User: What chemical problem does a binder face on this bacterial DUF3565 domain-containing protein?

Advisor: The site mixes greasy and polar groups. A methionine, a tryptophan and a leucine lie near a helix bearing glutamines and charged side chains, so a binder has to cover the hydrophobic surface while accommodating its polar neighbours. All structures and binding changes here come from computer prediction, not from lab measurement.

User: The binder is an antibody Fv, and these are the sequences.

Target: MPEYCVNKNLDSQGKNHEVHRLDQHRRKDGTFGYCRWLPKKENQVELGWHLGCAQAVQKSKREHFANSDGCFHCSEECHEG

Starting design: VH: DVQLQESGPSLVKPSQTLSLTCSVTGDSVTRNFYSWIRKFPGNRLEYMGFVSDSGKTYYNPSLKSRISITRDTSKNQYYLDLNSVTTEDTATYYCANLLGEYWGQGTLVTVSA VL: DIVLTQSPATLSVTPGNSVSLSCRASQSVFSDLHWYQQKSHESPRLLIKYASTRVSGIPSRFSGSGSGTDFTLSINSVETEDFGMYFCQQVFDMPWTFGGGTKLEIK

Predicted structure:
């Protein structure tokens, strides 16, 4: 059960605010560590502890950014693009 | 075959610290999240908080200044300390895993002068 | 905090009949709602997770439905061992909260 954050800044396409998990995990390429696409700490809006990215994205949409989306790399099951 | 068991005093005086132990068998406190939940007279349940597999904690804001949840990995135990208790802290206290799949039997703690 | 309102507070039923228990959330919890049973002098028992997923070992007469703010636990053909308290819990946002419970009793 990780903590999550959402990026205050839009993604590279200027479209969505991405939600990231804040724990160490096995990345898609098999390495272990934090998401490589985490924003700097000052650009993170804390979402708190959630059972999964779906809950974190919905909290972000309700409380912060309606155009919240899961990070493709650390929250792929919640990534819509 | 995961089993949890609460232990500690059944009677605590007001202003004292309520201290309980959860003993875990068949699972590891360093690999899983563990919670404390209490049930008041009148069937009201309150989620008190948890300790994570990394040792980080979450506390219900209603208890924030009074609650501490800790663990001892060598004994496979985790602990609840609730400071400055009043009669309103009288409840049955449960330990459970995070998802609520396994619960201890519960222990009634009465706060009385 | 997200408030869960359970109704009715008490439900009297003859064994063999079917019942539905209601849980209503003060805001959407999507499908992040669990159902527990608690009999006298026992610990809570998880029945349904994530609104509709029956936990392994729970009889098929128990089912859950709903999403958003309105949730239902259904018990088809109630048996004598089913009497006791039933609680819903939301796990969408911290602090996690429980409903006030429904007492299922024999009539």

How do they meet?

Advisor: Numbering runs sequentially along each chain, with no antibody scheme. Binder residues carry a VH or VL label, and all others belong to the target. In the starting model, VH gathers around M1 and W49. VL reaches M1, L51 and the helix residues Q55, Q58 and K59.

User: Does VH F33L make the association with the target less stable?

Advisor: Yes, it is predicted to become less stable. VH F33, in CDR-H1, rests against M1 and W49, whereas the leucine mutant has no reliably modelled pose. Leucine is still hydrophobic but lacks the flat ring, which may suit these neighbours better. The starting design remains the running best.

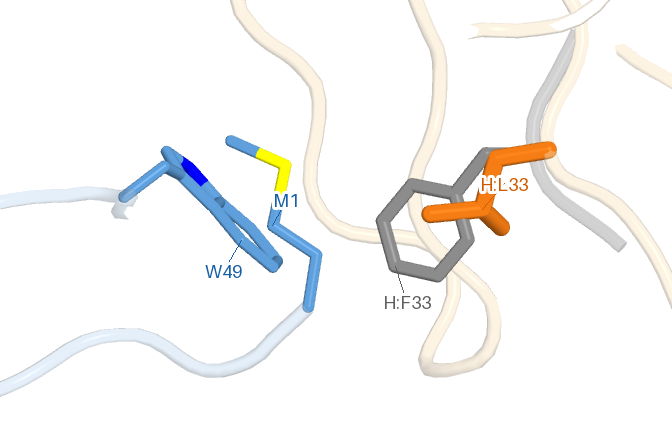
VH F33L laid onto the earlier pose beside M1 and W49, with the old side chain gray, the new one orange and target residues blue. Dashes in these pictures mark polar contacts in a single prediction; the description keeps to bonds found in a majority of the models.

User: Do VL V91I, F92G and D93T together leave binding unchanged?

Advisor: No, predicted binding goes down. In CDR-L3, VL V91 touches L51, VL F92 lies against Q55 and Q58, and VL D93 forms a salt bridge with K59, although it also sits near the like-charged E63. The mutant's placement is uncertain. Losing both a ring and a charge pair could explain the drop, but no single replacement can be blamed, and none is kept.

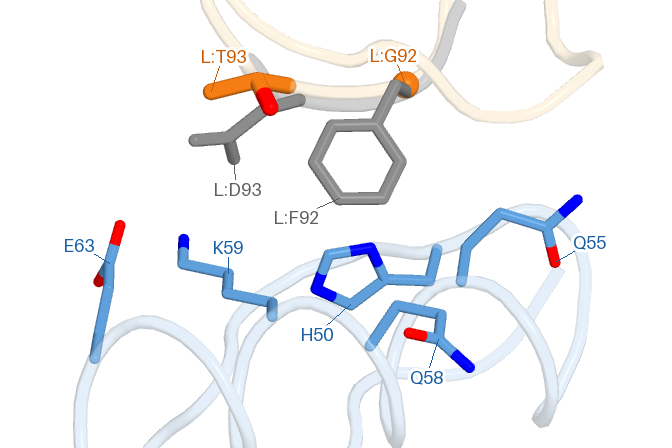
VL F92G and D93T laid onto the earlier pose, with H50, Q55, Q58, K59 and E63.

User: Does VH Y58W weaken binding?

Advisor: No, it is predicted to strengthen it. Both the old tyrosine and the new tryptophan in CDR-H2 lean on W49, and VH L99 now reaches L51 as well. The broader ring may cover W49 more fully or subtly shift how the Fv sits. This mutant becomes the running best.

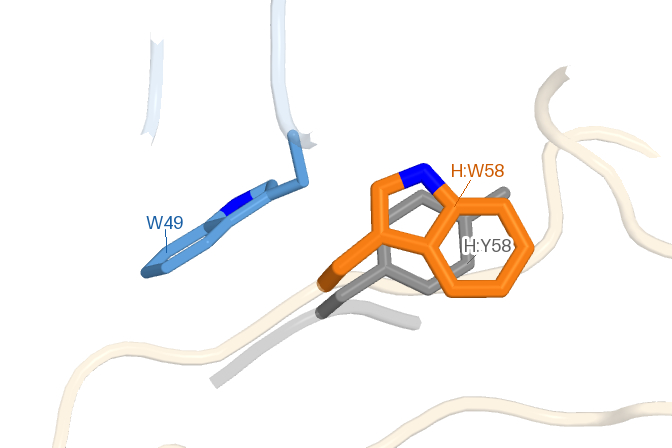
VH Y58W beside the target's W49.

User: Is the VL W96A mutant worse at binding than the running best?

Advisor: Yes, it is predicted to be far worse. VL W96, in CDR-L3, spans M1 and L51, and with alanine no dependable arrangement emerges. Shrinking an indole to a methyl group probably leaves a hollow against these hydrophobic residues. The tryptophan stays.

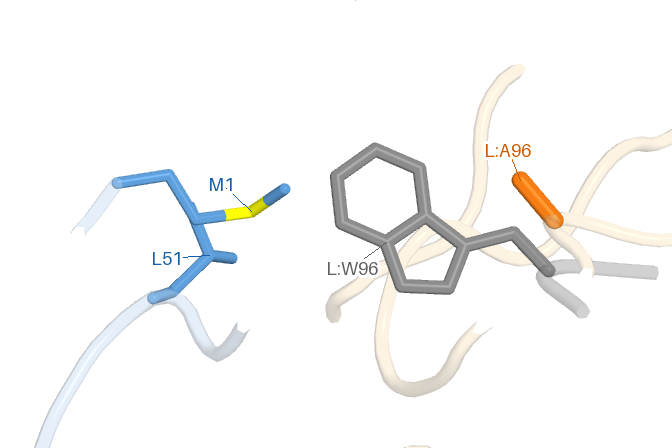
VL W96A with the target's M1 and L51.

User: Where does VL W96V land relative to the running best?

Advisor: Far below it in predicted binding. Again the complex cannot be modelled with confidence. Valine offers more hydrocarbon than alanine, yet presumably lacks the reach to cover both M1 and L51 as the tryptophan does. It is discarded.

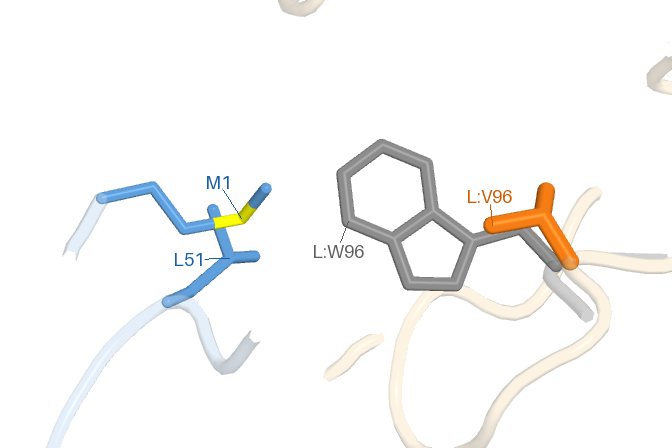
VL W96V laid onto the earlier pose, with M1 and L51.

User: For VH K56W with VH L99I, which way does binding move, if at all?

Advisor: Steeply downward, by the prediction. VH K56, in CDR-H2, pairs with E3 and lies along W49, while VH L99, in CDR-H3, touches L51. The mutant yields no trustworthy pose. Tryptophan removes the charge and adds bulk, and isoleucine moves a branch next to the backbone. Either could disturb the fit, and both are dropped.

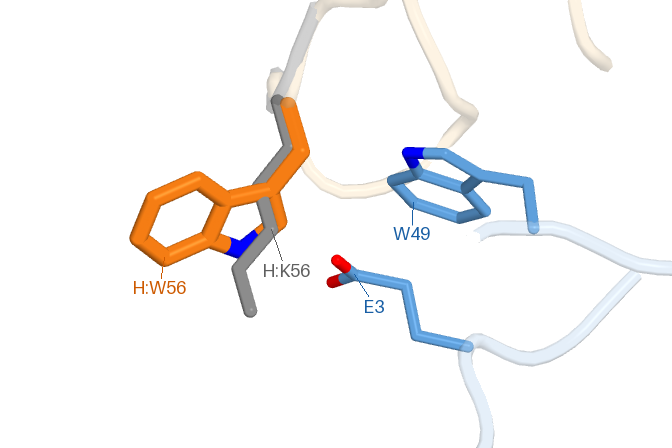
VH K56W laid onto the earlier pose, with E3 and W49.

User: Do VH L98P and VL Y50W make the association less stable?

Advisor: Yes, the modelled association is less stable. The proline in CDR-H3 still touches M1, as the leucine does. In CDR-L2, the tyrosine only grazes L51, whereas tryptophan presses against L51 and Q55. Elsewhere, VH L99 loses L51, and VL F92 trades Q55 for R62. The larger ring may gain its contacts at its neighbours' expense, or proline may distort its loop. The running best stands.

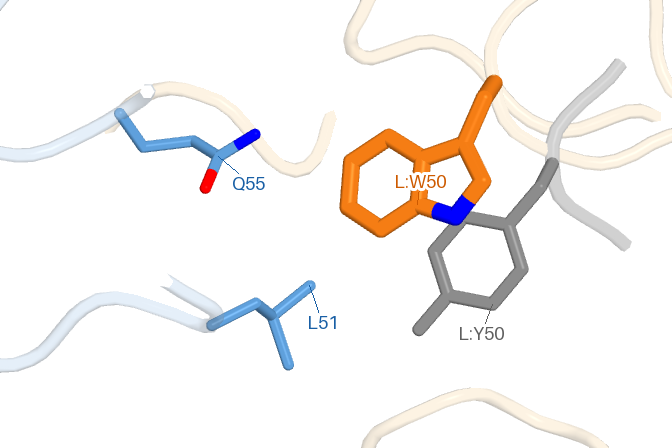
VL Y50W with the target's L51 and Q55.

User: Do VH F33V, VH W58Y and VL V91L leave binding unchanged?

Advisor: No, computed binding goes up. VH V33 gives up the phenylalanine's hold on M1 and W49, the restored VH Y58 still meets W49, and VL L91 touches L51 as the valine does. A salt bridge between VL D93 and R62 also disappears. These contacts do not explain the gain, and the credit cannot be divided. Evidently a ring at VH position 33 is dispensable in this combination. All three replacements enter the running best.

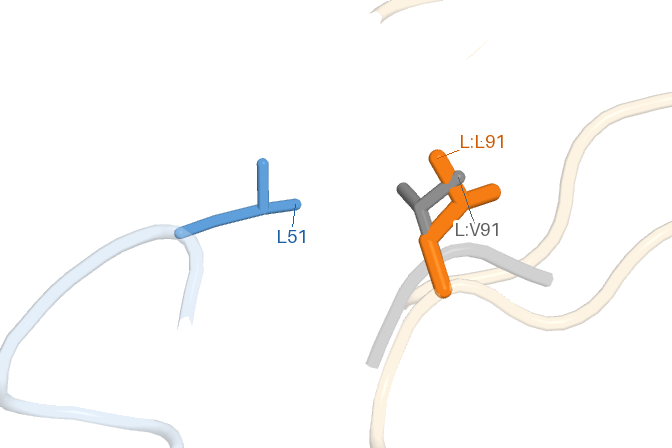
VL V91L beside the target's L51.

User: Does VL Q27V weaken binding?

Advisor: No, the prediction is stronger binding. VL Q27, in CDR-L1, hydrogen-bonds to R62 on the helix, and valine nestles against that arginine instead. An exposed hydrogen bond competes with water and often yields little, so a compact group against arginine's hydrocarbon stem may be worth more. VL V27 is carried forward.

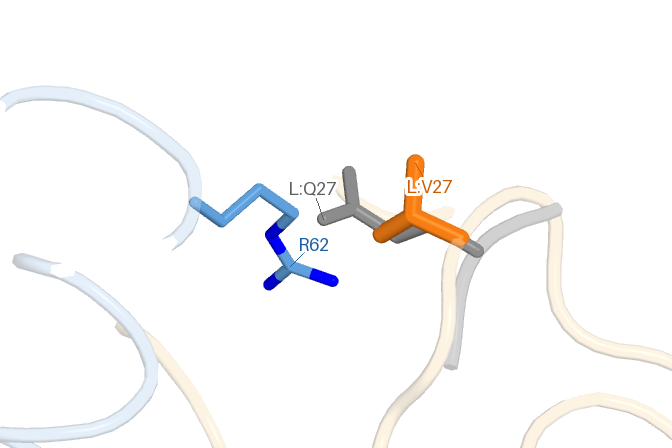
VL Q27V beside the target's R62.

User: Is the VL W96Y mutant worse at binding than the running best?

Advisor: Yes, far worse in the prediction. Tryptophan's contacts with M1 and L51 give way to an unresolved pose, even though tyrosine is aromatic too. Taken with alanine and valine, this suggests that the position needs the size and shape of the indole. VL W96 is retained.

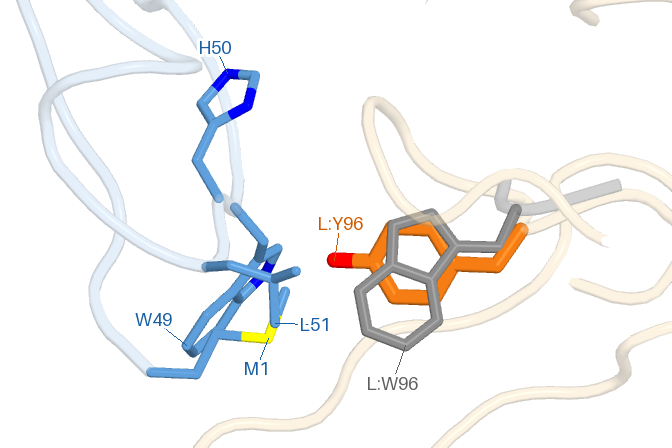
VL W96Y laid onto the earlier pose, with M1, W49, H50 and L51.

User: Where does the mutant with VH Y58P, VL S28F and VL F92L land?

Advisor: Far below the running best in computed binding. VH Y58 lies on W49, and the backbone of VL S28 hydrogen-bonds to R62. VL F92 covers Q55, Q58 and K59, while its backbone bonds to H50. The mutant has no convincing docked position. Removing rings from both chains may be costly, and proline or the new phenylalanine could also disturb the backbone. These effects cannot be separated, and the set is left behind.

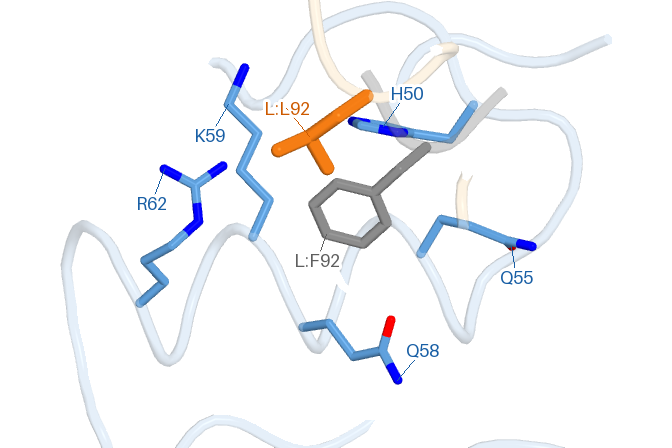
VL F92L with the target's H50, Q55, Q58, K59 and R62.

User: For VH S52D with VL S28D, what is the direction of any change in binding?

Advisor: Downward, as modelled. VH S52, in CDR-H2, sits snugly against W49, but aspartate only brushes it. VL D28 keeps the serine's backbone hydrogen bond to R62 without gaining a salt bridge, and VH L99 loses L51. A carboxylate is costly to strip of water and may be unwelcome beside W49, though neither replacement is tested alone. Both serines stay.

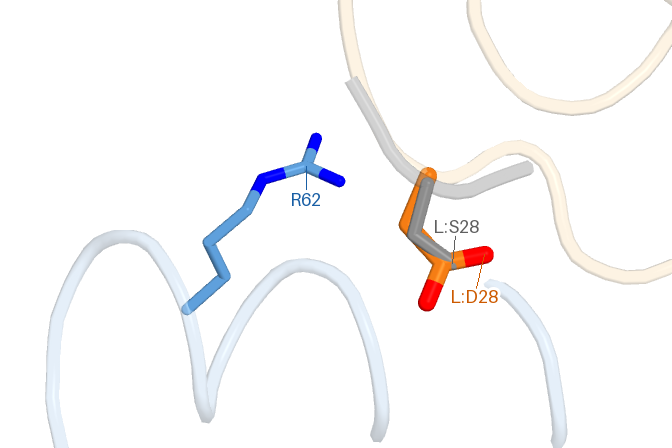
VL S28D beside the target's R62.

User: Do VH F50Y, T57R and L99A make the association less stable?

Advisor: Yes, it is predicted to be much less stable. In CDR-H2, VH F50 contacts M1 and W49, and VH T57 skims W49. VH L99 meets L51. The mutant's contacts are too uncertain to describe. A hydroxyl in a greasy spot, a long charged side chain and a shortened leucine are all possible causes. The running best is unchanged.

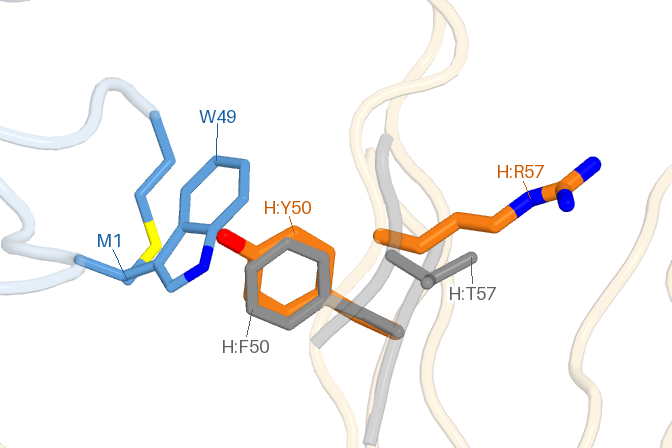
VH F50Y and T57R laid onto the earlier pose, with M1 and W49.

User: Do VH V33F and Y34W leave binding unchanged?

Advisor: No, predicted binding rises. Unlike valine, the restored VH F33 reaches M1 and W49. VH position 34 has no lasting target contact with either ring, so any effect there is probably indirect. VL M94 gains W49, while VH L99 and VL L91 ease away from L51 and VL F92 leaves K59. Better enclosure of W49 may outweigh those losses, but the gain belongs to the pair, which joins the running best.

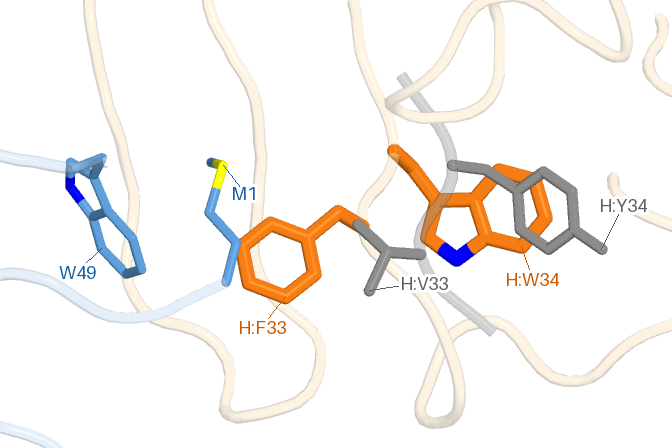
VH V33F and Y34W with the target's M1 and W49.

User: Does VL L91I weaken binding?

Advisor: Yes, it is predicted to. Leucine now only grazes L51, and isoleucine makes firmer contact. However, VL F92 loses its backbone hydrogen bond to H50, and VL M94 loses W49. The altered shape may shift CDR-L3, improving the local fit at the expense of the rest of the loop. VL L91 stays.

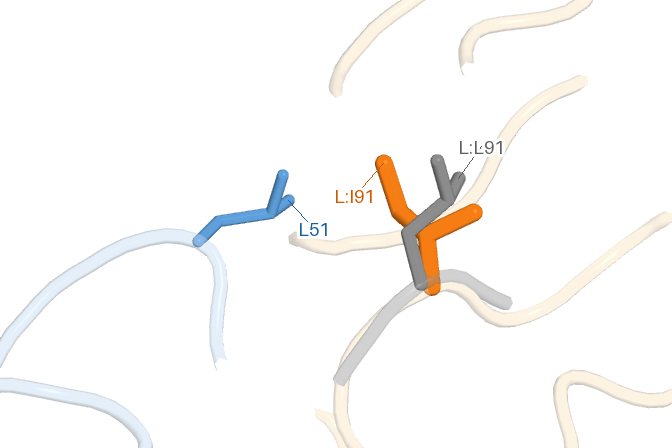
VL L91I beside the target's L51.

User: Which design is best overall?

Advisor: The one carrying VH Y34W, VL Q27V and VL V91L, with VH F33 and VH Y58 back as they began. Its predicted binding is far better than the starting design's, and its interface is modelled with confidence.

Final design: VH: DVQLQESGPSLVKPSQTLSLTCSVTGDSVTRNFWSWIRKFPGNRLEYMGFVSDSGKTYYNPSLKSRISITRDTSKNQYYLDLNSVTTEDTATYYCANLLGEYWGQGTLVTVSA VL: DIVLTQSPATLSVTPGNSVSLSCRASVSVFSDLHWYQQKSHESPRLLIKYASTRVSGIPSRFSGSGSGTDFTLSINSVETEDFGMYFCQQLFDMPWTFGGGTKLEIK

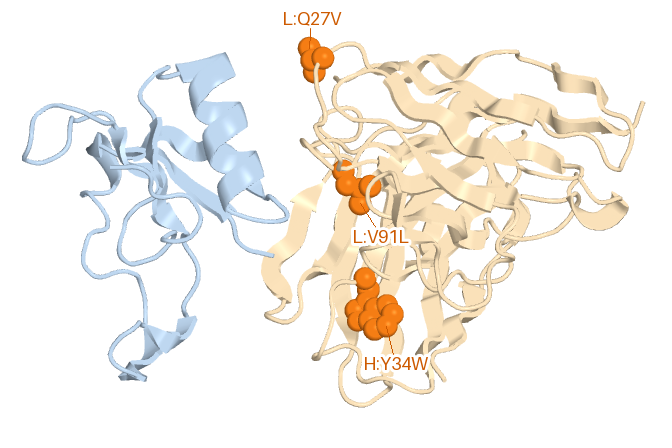
The whole final complex, with the target pale blue, the binder pale orange and side chains that differ from the start as orange spheres.

User: What does this target want from a binder?

Advisor: The predictions favor a largely aromatic cover over M1, W49 and L51. The clearest preference is tryptophan at VL position 96, bridging M1 and L51. VH F33 and VH F50 share M1 and W49, although valine can serve at VH position 33 in one combination. VH L98 adds to the cover on M1. W49 is further surrounded by the small, neutral VH S52, the long VH K56, VL M94, and tyrosine or tryptophan at VH position 58.

Along the helix, the favored design sets the rings of VL F30 and VL F92 against the glutamines, with VL D32 hydrogen-bonding to Q55 and VL D93 pairing with K59. A compact hydrophobic side chain at VL position 27 suits R62, and backbone hydrogen bonds link VL S28 to R62 and VL F92 to H50.

The predictions argue against shrinking VL W96, even to tyrosine, and against leucine at VH position 33 or isoleucine at VL position 91. Prolines, added charges near W49 and removal of the VL F92 ring also call for caution, though that evidence comes only from combined replacements. A closer contact at one position is no assurance of better predicted binding, especially when neighbouring contacts are lost.